# Mutational analysis of a minibinder against a Pseudomonas calcium-binding protein

A loop tyrosine, next to an arginine in sequence, marks the binding site on this Pseudomonas calcium-binding protein. The site continues across strands bearing aromatic and acidic side chains to a short, leucine-rich helix.

Target sequence: MNISPTSAPYVPYSLPSLLVSRLHPGRDQSTPDVYSKTYEDGNLTISADYDLQEANTPGIPKRVTINTGNENDRIHIRLGSDNKVTADINGESYPLNLENEKALKTLLIKTNGGNDRVTVDEDVKNTVAIYTGDGDDHVKSGGGLTFAYLGNGDDEASLGSGGGMLEGQGGNDFLTGGLSRYNSLDGGAGNNIMRSGTGGGPDQATHIAGRGDRDTMTSLSGRFSITSSGGASFITTEGKGDIRIGGGKNTINTTSEATLSEKRDSDVITQTDVPAREEI

Starting 89-residue binder: DDDDIFVIAISPDYEMEYSDDPDDLDIDDDDEVFILDDDDLQEIAEEMTDEFGFQPAPGGLTPAQRRRVIRFIIVTLYAYLDELEEEER

Here is the predicted structure of the unmutated complex.
Amino acid sequence: MNISPTSAPYVPYSLPSLLVSRLHPGRDQSTPDVYSKTYEDGNLTISADYDLQEANTPGIPKRVTINTGNENDRIHIRLGSDNKVTADINGESYPLNLENEKALKTLLIKTNGGNDRVTVDEDVKNTVAIYTGDGDDHVKSGGGLTFAYLGNGDDEASLGSGGGMLEGQGGNDFLTGGLSRYNSLDGGAGNNIMRSGTGGGPDQATHIAGRGDRDTMTSLSGRFSITSSGGASFITTEGKGDIRIGGGKNTINTTSEATLSEKRDSDVITQTDVPAREEI
Amino acid sequence: DDDDIFVIAISPDYEMEYSDDPDDLDIDDDDEVFILDDDDLQEIAEEMTDEFGFQPAPGGLTPAQRRRVIRFIIVTLYAYLDELEEEER
């Protein structure tokens, strides 16, 4: 590993230049000049953005955007035989020529209306942003950092090993975290179910924001941070973490390992003592 | 609010703490500290509109947009710090 500019001294799309230059002072924060190539087939568009300085040779895209119409779409993101990212969209395969890399490569998926299904394989390491729009949608993320915005409708999403952020927005949503230390679940409006991944270790961490009318928030593995500011919610936790209650009539089943703040007389709280464990 | 800020503190061993209230943080002299006001959050949102799923208005972020930008920053920093930690090994 090189301690000078590693892998690439370039401006990432994933963080603002100000923060990146403070954390990694050798990294260039300027935005590169890009050009785009777009493929169209009916309501499907696939756009690839390239560094303009690579225009004279076949290049590797910096970002790929998939945009589908208001139909019910099924999208599967996987590695092709060339170990680069391929999208299977509604039964057709689209090689994206996107490198399978953790940093700074971005895949954007916009499915708009319809009841859509987006699945990203665990061996895909790219950063992925997913916007499913209206309809009852399903998202399963993979090995890359993922940001999913589910829109209106009754949606279901789970984070893979790459972690990230799920936002249910409107409707009654079911959100599941993964086993990484960066899982953020925000149910939005409605009656939402938000759950940490199961079977992780002490490094697993899940942040749950409940702002709905009647949310169910569960964290039985890893550390947690739960904020409930909506109506009448049900909260069940084990392990270390914090629970902050802002309103309503909440039912909370937790342990002495949790910190509760801002609890109210209207809440129903069971906090079970967990004796200190002796090391064997 | 009159001095809305968000504070992020990163230790030399890449442990992160953050809060809207700096009094909640246990900041050491060796920590790297970022203080982000609403103008900073607006600038970040304008650079990363695709990742946030909205175009920020010139008049500022809504409370919902502010929360989304902050969560994005925190999640992204965790992943980035993991990369830096792996590079030092």

Initially, binder helix 2 lies against that tyrosine, target Y182, and the neighbouring strands. Binder helix 1 meets target P16 and R63, and binder strand 3 meets target R22 and L23. All structures and rankings are computed predictions, untested by experiment. Each round mutates the parent, the best design so far.

## Round 1: F52R, V75S

The F52R, V75S variant ranks far worse than the starting design, which remains the parent. In helix 1, F52 grazes target Y131 and Y149, while V75 in helix 2 rests on target L145, F147 and G164. The variant cannot be placed reliably. Polar groups may suit these surfaces poorly, but the two effects are inseparable.

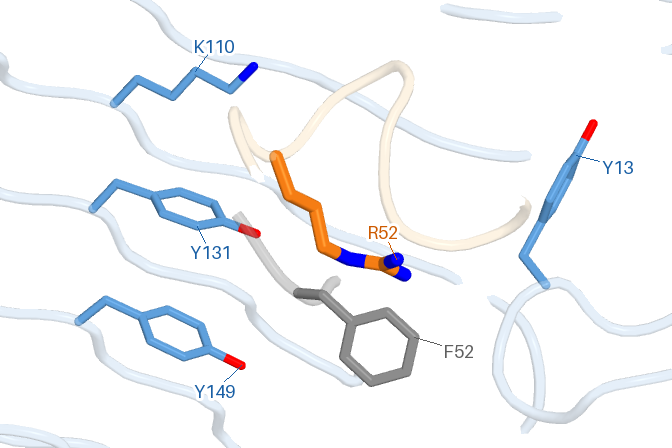
F52R is laid onto the parent's pose near target Y131 and Y149, with the old side chain gray, the new one orange and target residues blue. Each close-up shows one of several predicted models, with close polar atoms joined by dashes; only those that persist from model to model count as bonds in the text.

## Round 2: R67Q

R67Q ranks about the same and is not kept. It removes a positive charge in helix 2 from beside target R211, along with their contact, and binder R71 gains a salt bridge to target E167 as the binder moves. Reduced repulsion may offset lost packing.

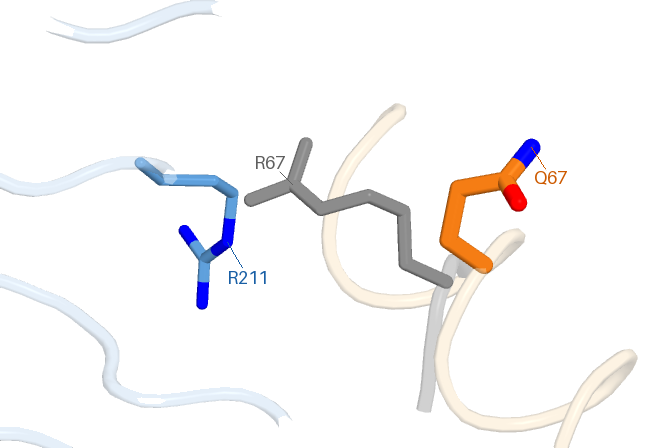
R67Q is shown with target R211.

## Round 3: E51A, Y78V

Together, E51A and Y78V rank worse, so the parent stands. In helix 1, alanine loses the glutamate's salt bridge to target R63 and backbone hydrogen bond to target Y131. V78 in helix 2 still reaches target Y182. The lost polar contacts are a plausible cause, although removing the ring may also matter.

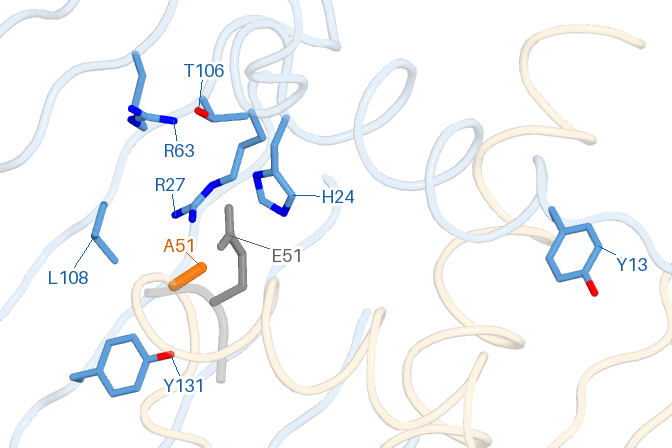
E51A is shown with target R63, L108 and Y131.

## Round 4: R67A, Y78F, L84P

Combining R67A, Y78F and L84P gives a design that ranks worse and is dropped. Its placement is uncertain, leaving the former contacts of R67 with target R211 and Y78 with target Y182 unresolved. L84 has no persistent partner in the parent, but proline could disrupt helix 2.

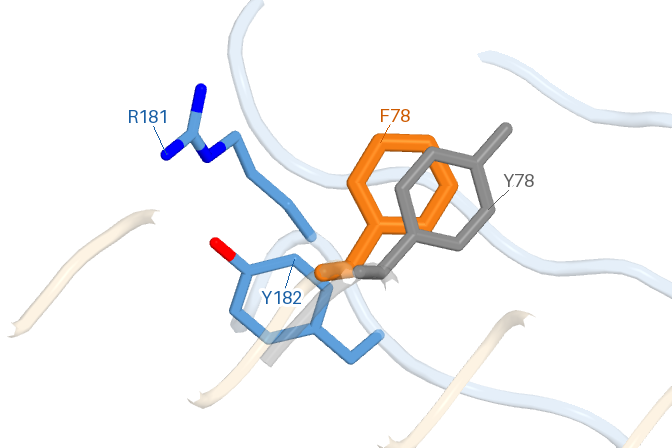
Y78F is shown with target R181 and Y182.

## Round 5: F34D, R71Y

With F34D and R71Y, the design ranks far worse and is discarded. In the parent, F34 in strand 3 covers target R22 and L23, and R71 in helix 2 touches target H207. No dependable arrangement emerges for the variant. A carboxylate beside target L23 may be costly, as may the added tyrosine's bulk.

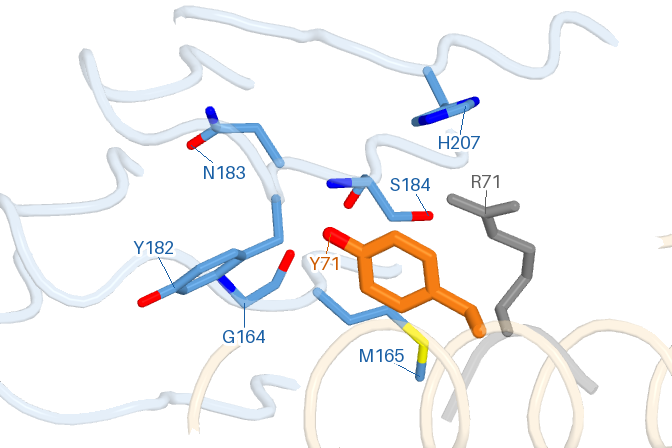
R71Y is laid onto the parent's pose near target M165, Y182 and H207.

## Round 6: I44W, D50N, Y80F

I44W, D50N and Y80F leave the ranking essentially unchanged and are not adopted. In helix 1, W44 keeps target P16 and adds L15, while N50 loses faint contacts with target L108 and K110. In helix 2, F80 retains target L23 and trades L15 for L19 and A103. This nonpolar patch appears to accept alternative aromatic packing.

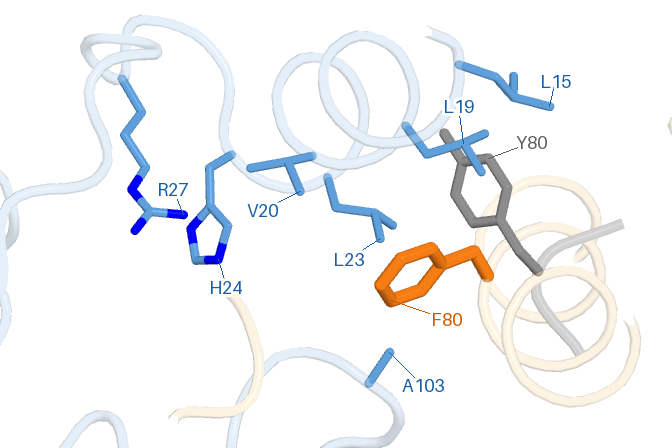
Y80F is shown with target L15, L19, L23 and A103.

## Round 7: F34L, V75A

The F34L, V75A variant ranks better and becomes the parent. L34 preserves contact with target R22 and L23, while A75 keeps target F147 and exchanges L145 and G164 for Y182. The binder resettles, so that its I35 backbone hydrogen-bonds to target R22, and its L36 and D40 reach target L19 and L18, respectively. Smaller nonpolar side chains may allow a closer fit, though neither mutation is tested alone.

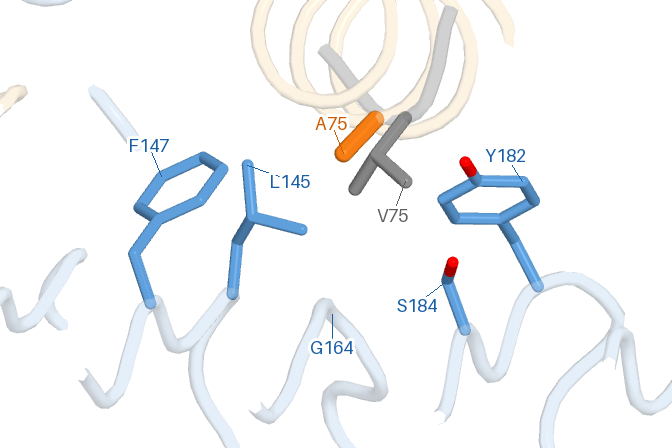
V75A is shown with target L145, F147 and Y182.

## Round 8: Y80L

Y80L ranks far worse and is rejected. The tyrosine now sits among target P12, L15, L23 and H24, hydrogen-bonding to the histidine, whereas leucine only brushes target L15 and A103. The binder moves and loses salt bridges to target K110 and E167. Since phenylalanine is tolerated in round 6, the ring probably matters more than the hydroxyl.

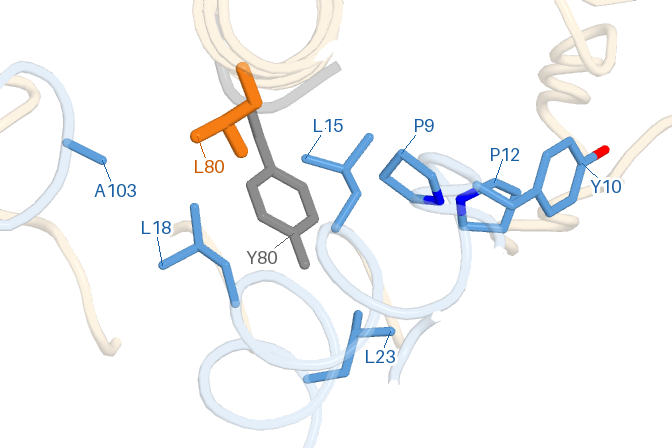
Y80L is shown with target P12, L15, L23 and A103.

## Round 9: E47F, A79G

Paired, E47F and A79G rank worse, leaving the parent in place. In helix 1, F47 lies along target S14, L15 and P16 but cannot reproduce the glutamate's hydrogen bonds to target S17. G79 gives up target L145 and may loosen helix 2. Either loss could explain the decline.

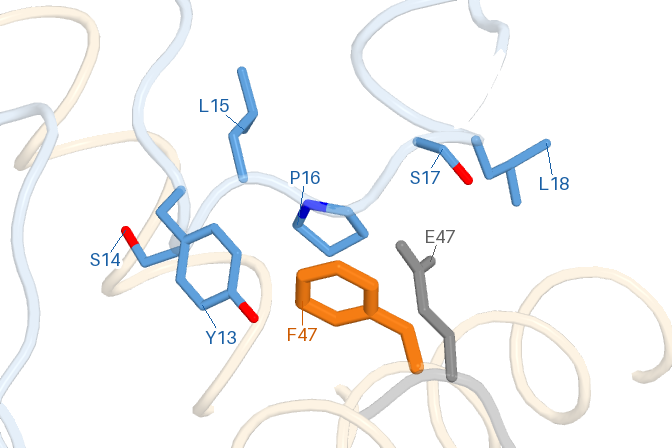
E47F is shown with target S14, L15, P16 and S17.

## Round 10: I10L, D40G

The design carrying I10L and D40G ranks worse and is set aside. In strand 1, L10 loses only a marginal contact with target I3. In helix 1, glycine removes packing against target L18 and a salt bridge to target R22, and the nearby contacts of binder I35 and L36 also disappear. This suggests, without isolating it, that D40 steadies the region.

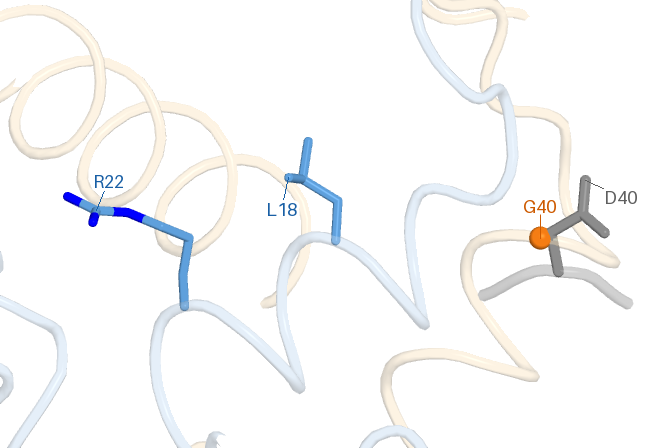
D40G is shown with target L18 and R22.

## Round 11: D50I, R68L, E83D

D50I, R68L and E83D rank roughly level with the parent, which is retained. I50 forfeits salt bridges to target R63 and K110 but hydrogen-bonds to R63 through the backbone. In helix 2, L68 keeps target Y149 and swaps a salt bridge with target E167 for packing against M165. D83 leaves target Y10 for Y13 and pairs with target K102, so gains may balance losses.

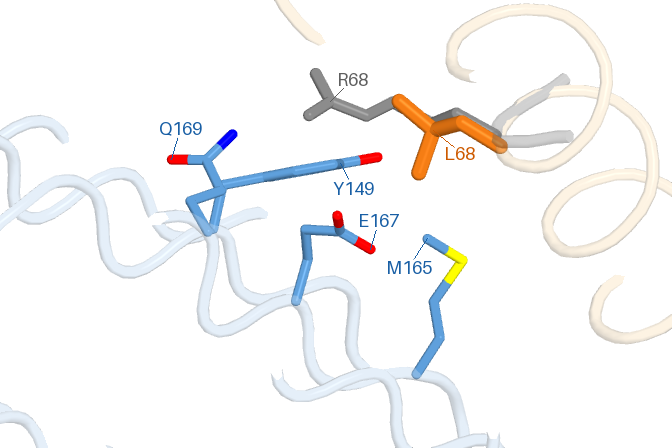
R68L is shown with target Y149, M165 and E167.

## Round 12: E32I, R71A, T76I

Introducing E32I, R71A and T76I makes little difference to the ranking, and none is carried forward. Position 32 in strand 3 moves from target I3 to M1, and position 76 in helix 2 stays on target L15. A71 retains target M165 but loses salt bridges to E167 and D186 and hydrogen bonds to L166 and S184. Binder R67 newly pairs with target D186, which may partly explain this tolerance.

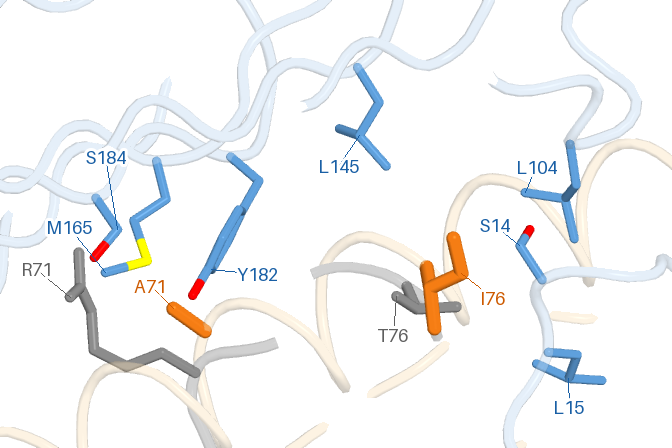
R71A and T76I are shown with target L15, M165 and S184.

## Round 13: Y14G

Y14G ranks better and is carried forward. This strand 2 position only skims target R181 before and after, so local contacts do not explain the gain. Elsewhere, binder E47, M48 and E51 all acquire contacts with target K105, suggesting an indirect effect.

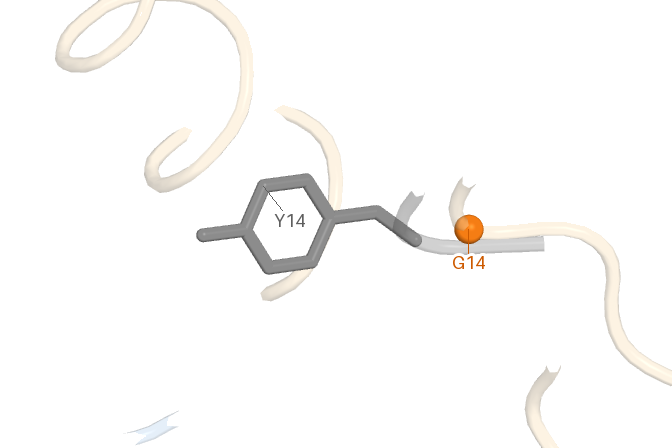
Y14G is shown with no target residue near enough to draw.

## Round 14: E83M

With E83M, the design ranks far worse, and the glutamate stays. E83 lies against target Y13 and K102, forming a salt bridge with the lysine, whereas methionine contacts target P12 instead. The helix 1 contacts with target K105 also vanish. Given the tolerance of aspartate in round 11, a carboxylate seems preferred here.

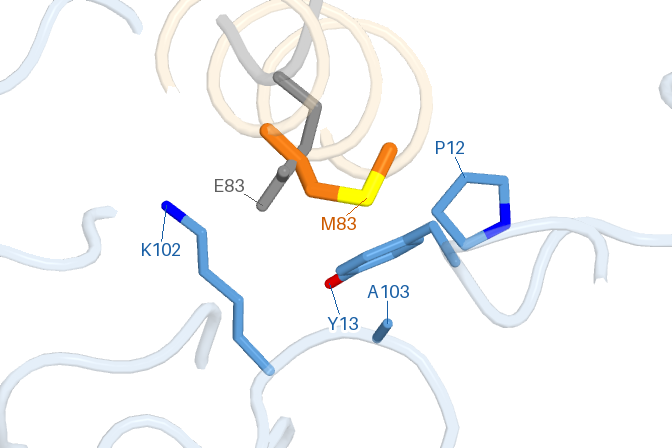
E83M is shown with target P12, Y13 and K102.

## Round 15: L34Q, R68I, R71I

L34Q, R68I and R71I together rank far worse and are discarded. Q34 still meets target R22 and L23. As the binder repositions, I68 settles on target F147 and M165 and I71 on target L145 and Y182, without the arginines' salt bridges to target E167 and D186. Rounds 11 and 12 each tolerate losing one arginine, so losing both may be the problem, though glutamine or the β-branched isoleucines could contribute.

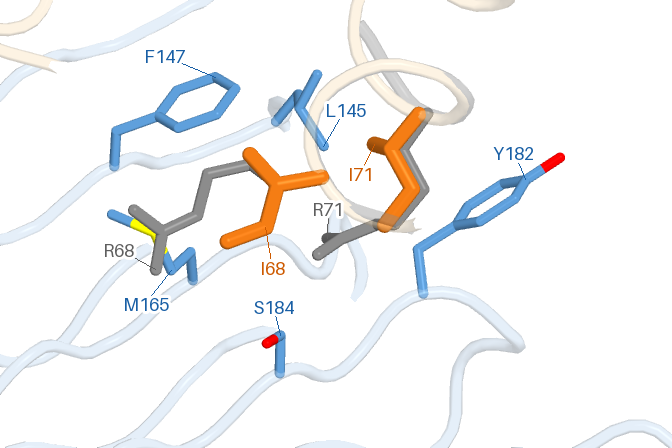
R71I and R68I are shown near target F147, M165 and Y182, with the parent laid onto the new pose.

## Round 16: T49S, F52L, I73V

The T49S, F52L, I73V variant ranks better and replaces the parent. In helix 1, S49 remains at the fringe of target Y131, and L52 lightly touches target Y131 and Y149 without the former backbone hydrogen bond. V73 in helix 2 stays marginal to target L19. Binder R67 and R68 gain packing against target R211 and E167, respectively, but the contacts offer no clear cause.

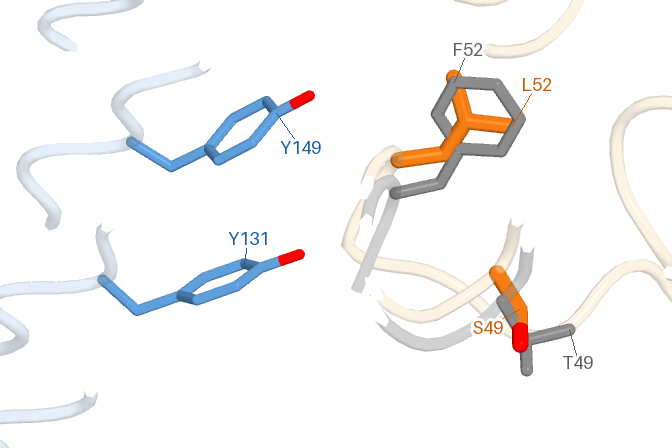
F52L and T49S are shown with target Y131 and Y149.

## Final design and target preferences

The round 16 design is the best overall. It carries Y14G, F34L, T49S, F52L, I73V and V75A, ranks far better than the start and has a confidently predicted interface.

Final sequence: DDDDIFVIAISPDGEMEYSDDPDDLDIDDDDEVLILDDDDLQEIAEEMSDELGFQPAPGGLTPAQRRRVIRFVIATLYAYLDELEEEER

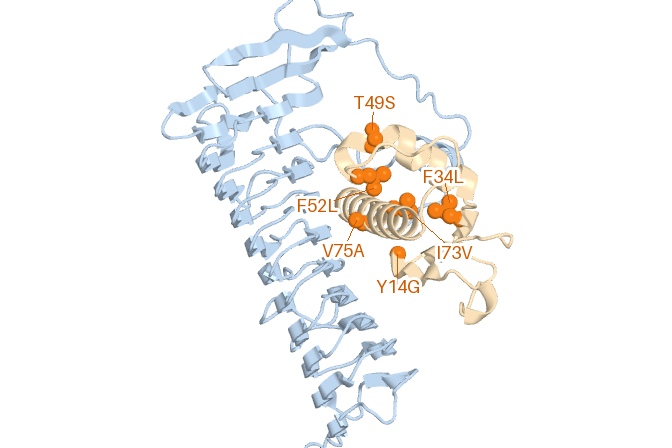
The final complex shows the target in pale blue, the binder in pale orange and side chains differing from the start as orange spheres.

Around the target's leucine-rich helix, the predictions favor an aromatic ring at binder position 80 and, less certainly, a nonpolar residue at 34 and acids at 40 and 47 for target R22 and S17. They also favor an acid at 83, which ends up hydrogen-bonded to target Y10 and S14. Across the target's strands, combined mutations point to a small nonpolar residue at 75 against target F147 and Y182, glutamate at 51 for target R63, and at least one arginine at 68 or 71 facing target E167.

The clearest substitutions to avoid are leucine at 80 and methionine at 83. With less certain attribution, the predictions also disfavor polar residues at 34, 52 or 75, removal of both arginines, and glycine or proline within the helices.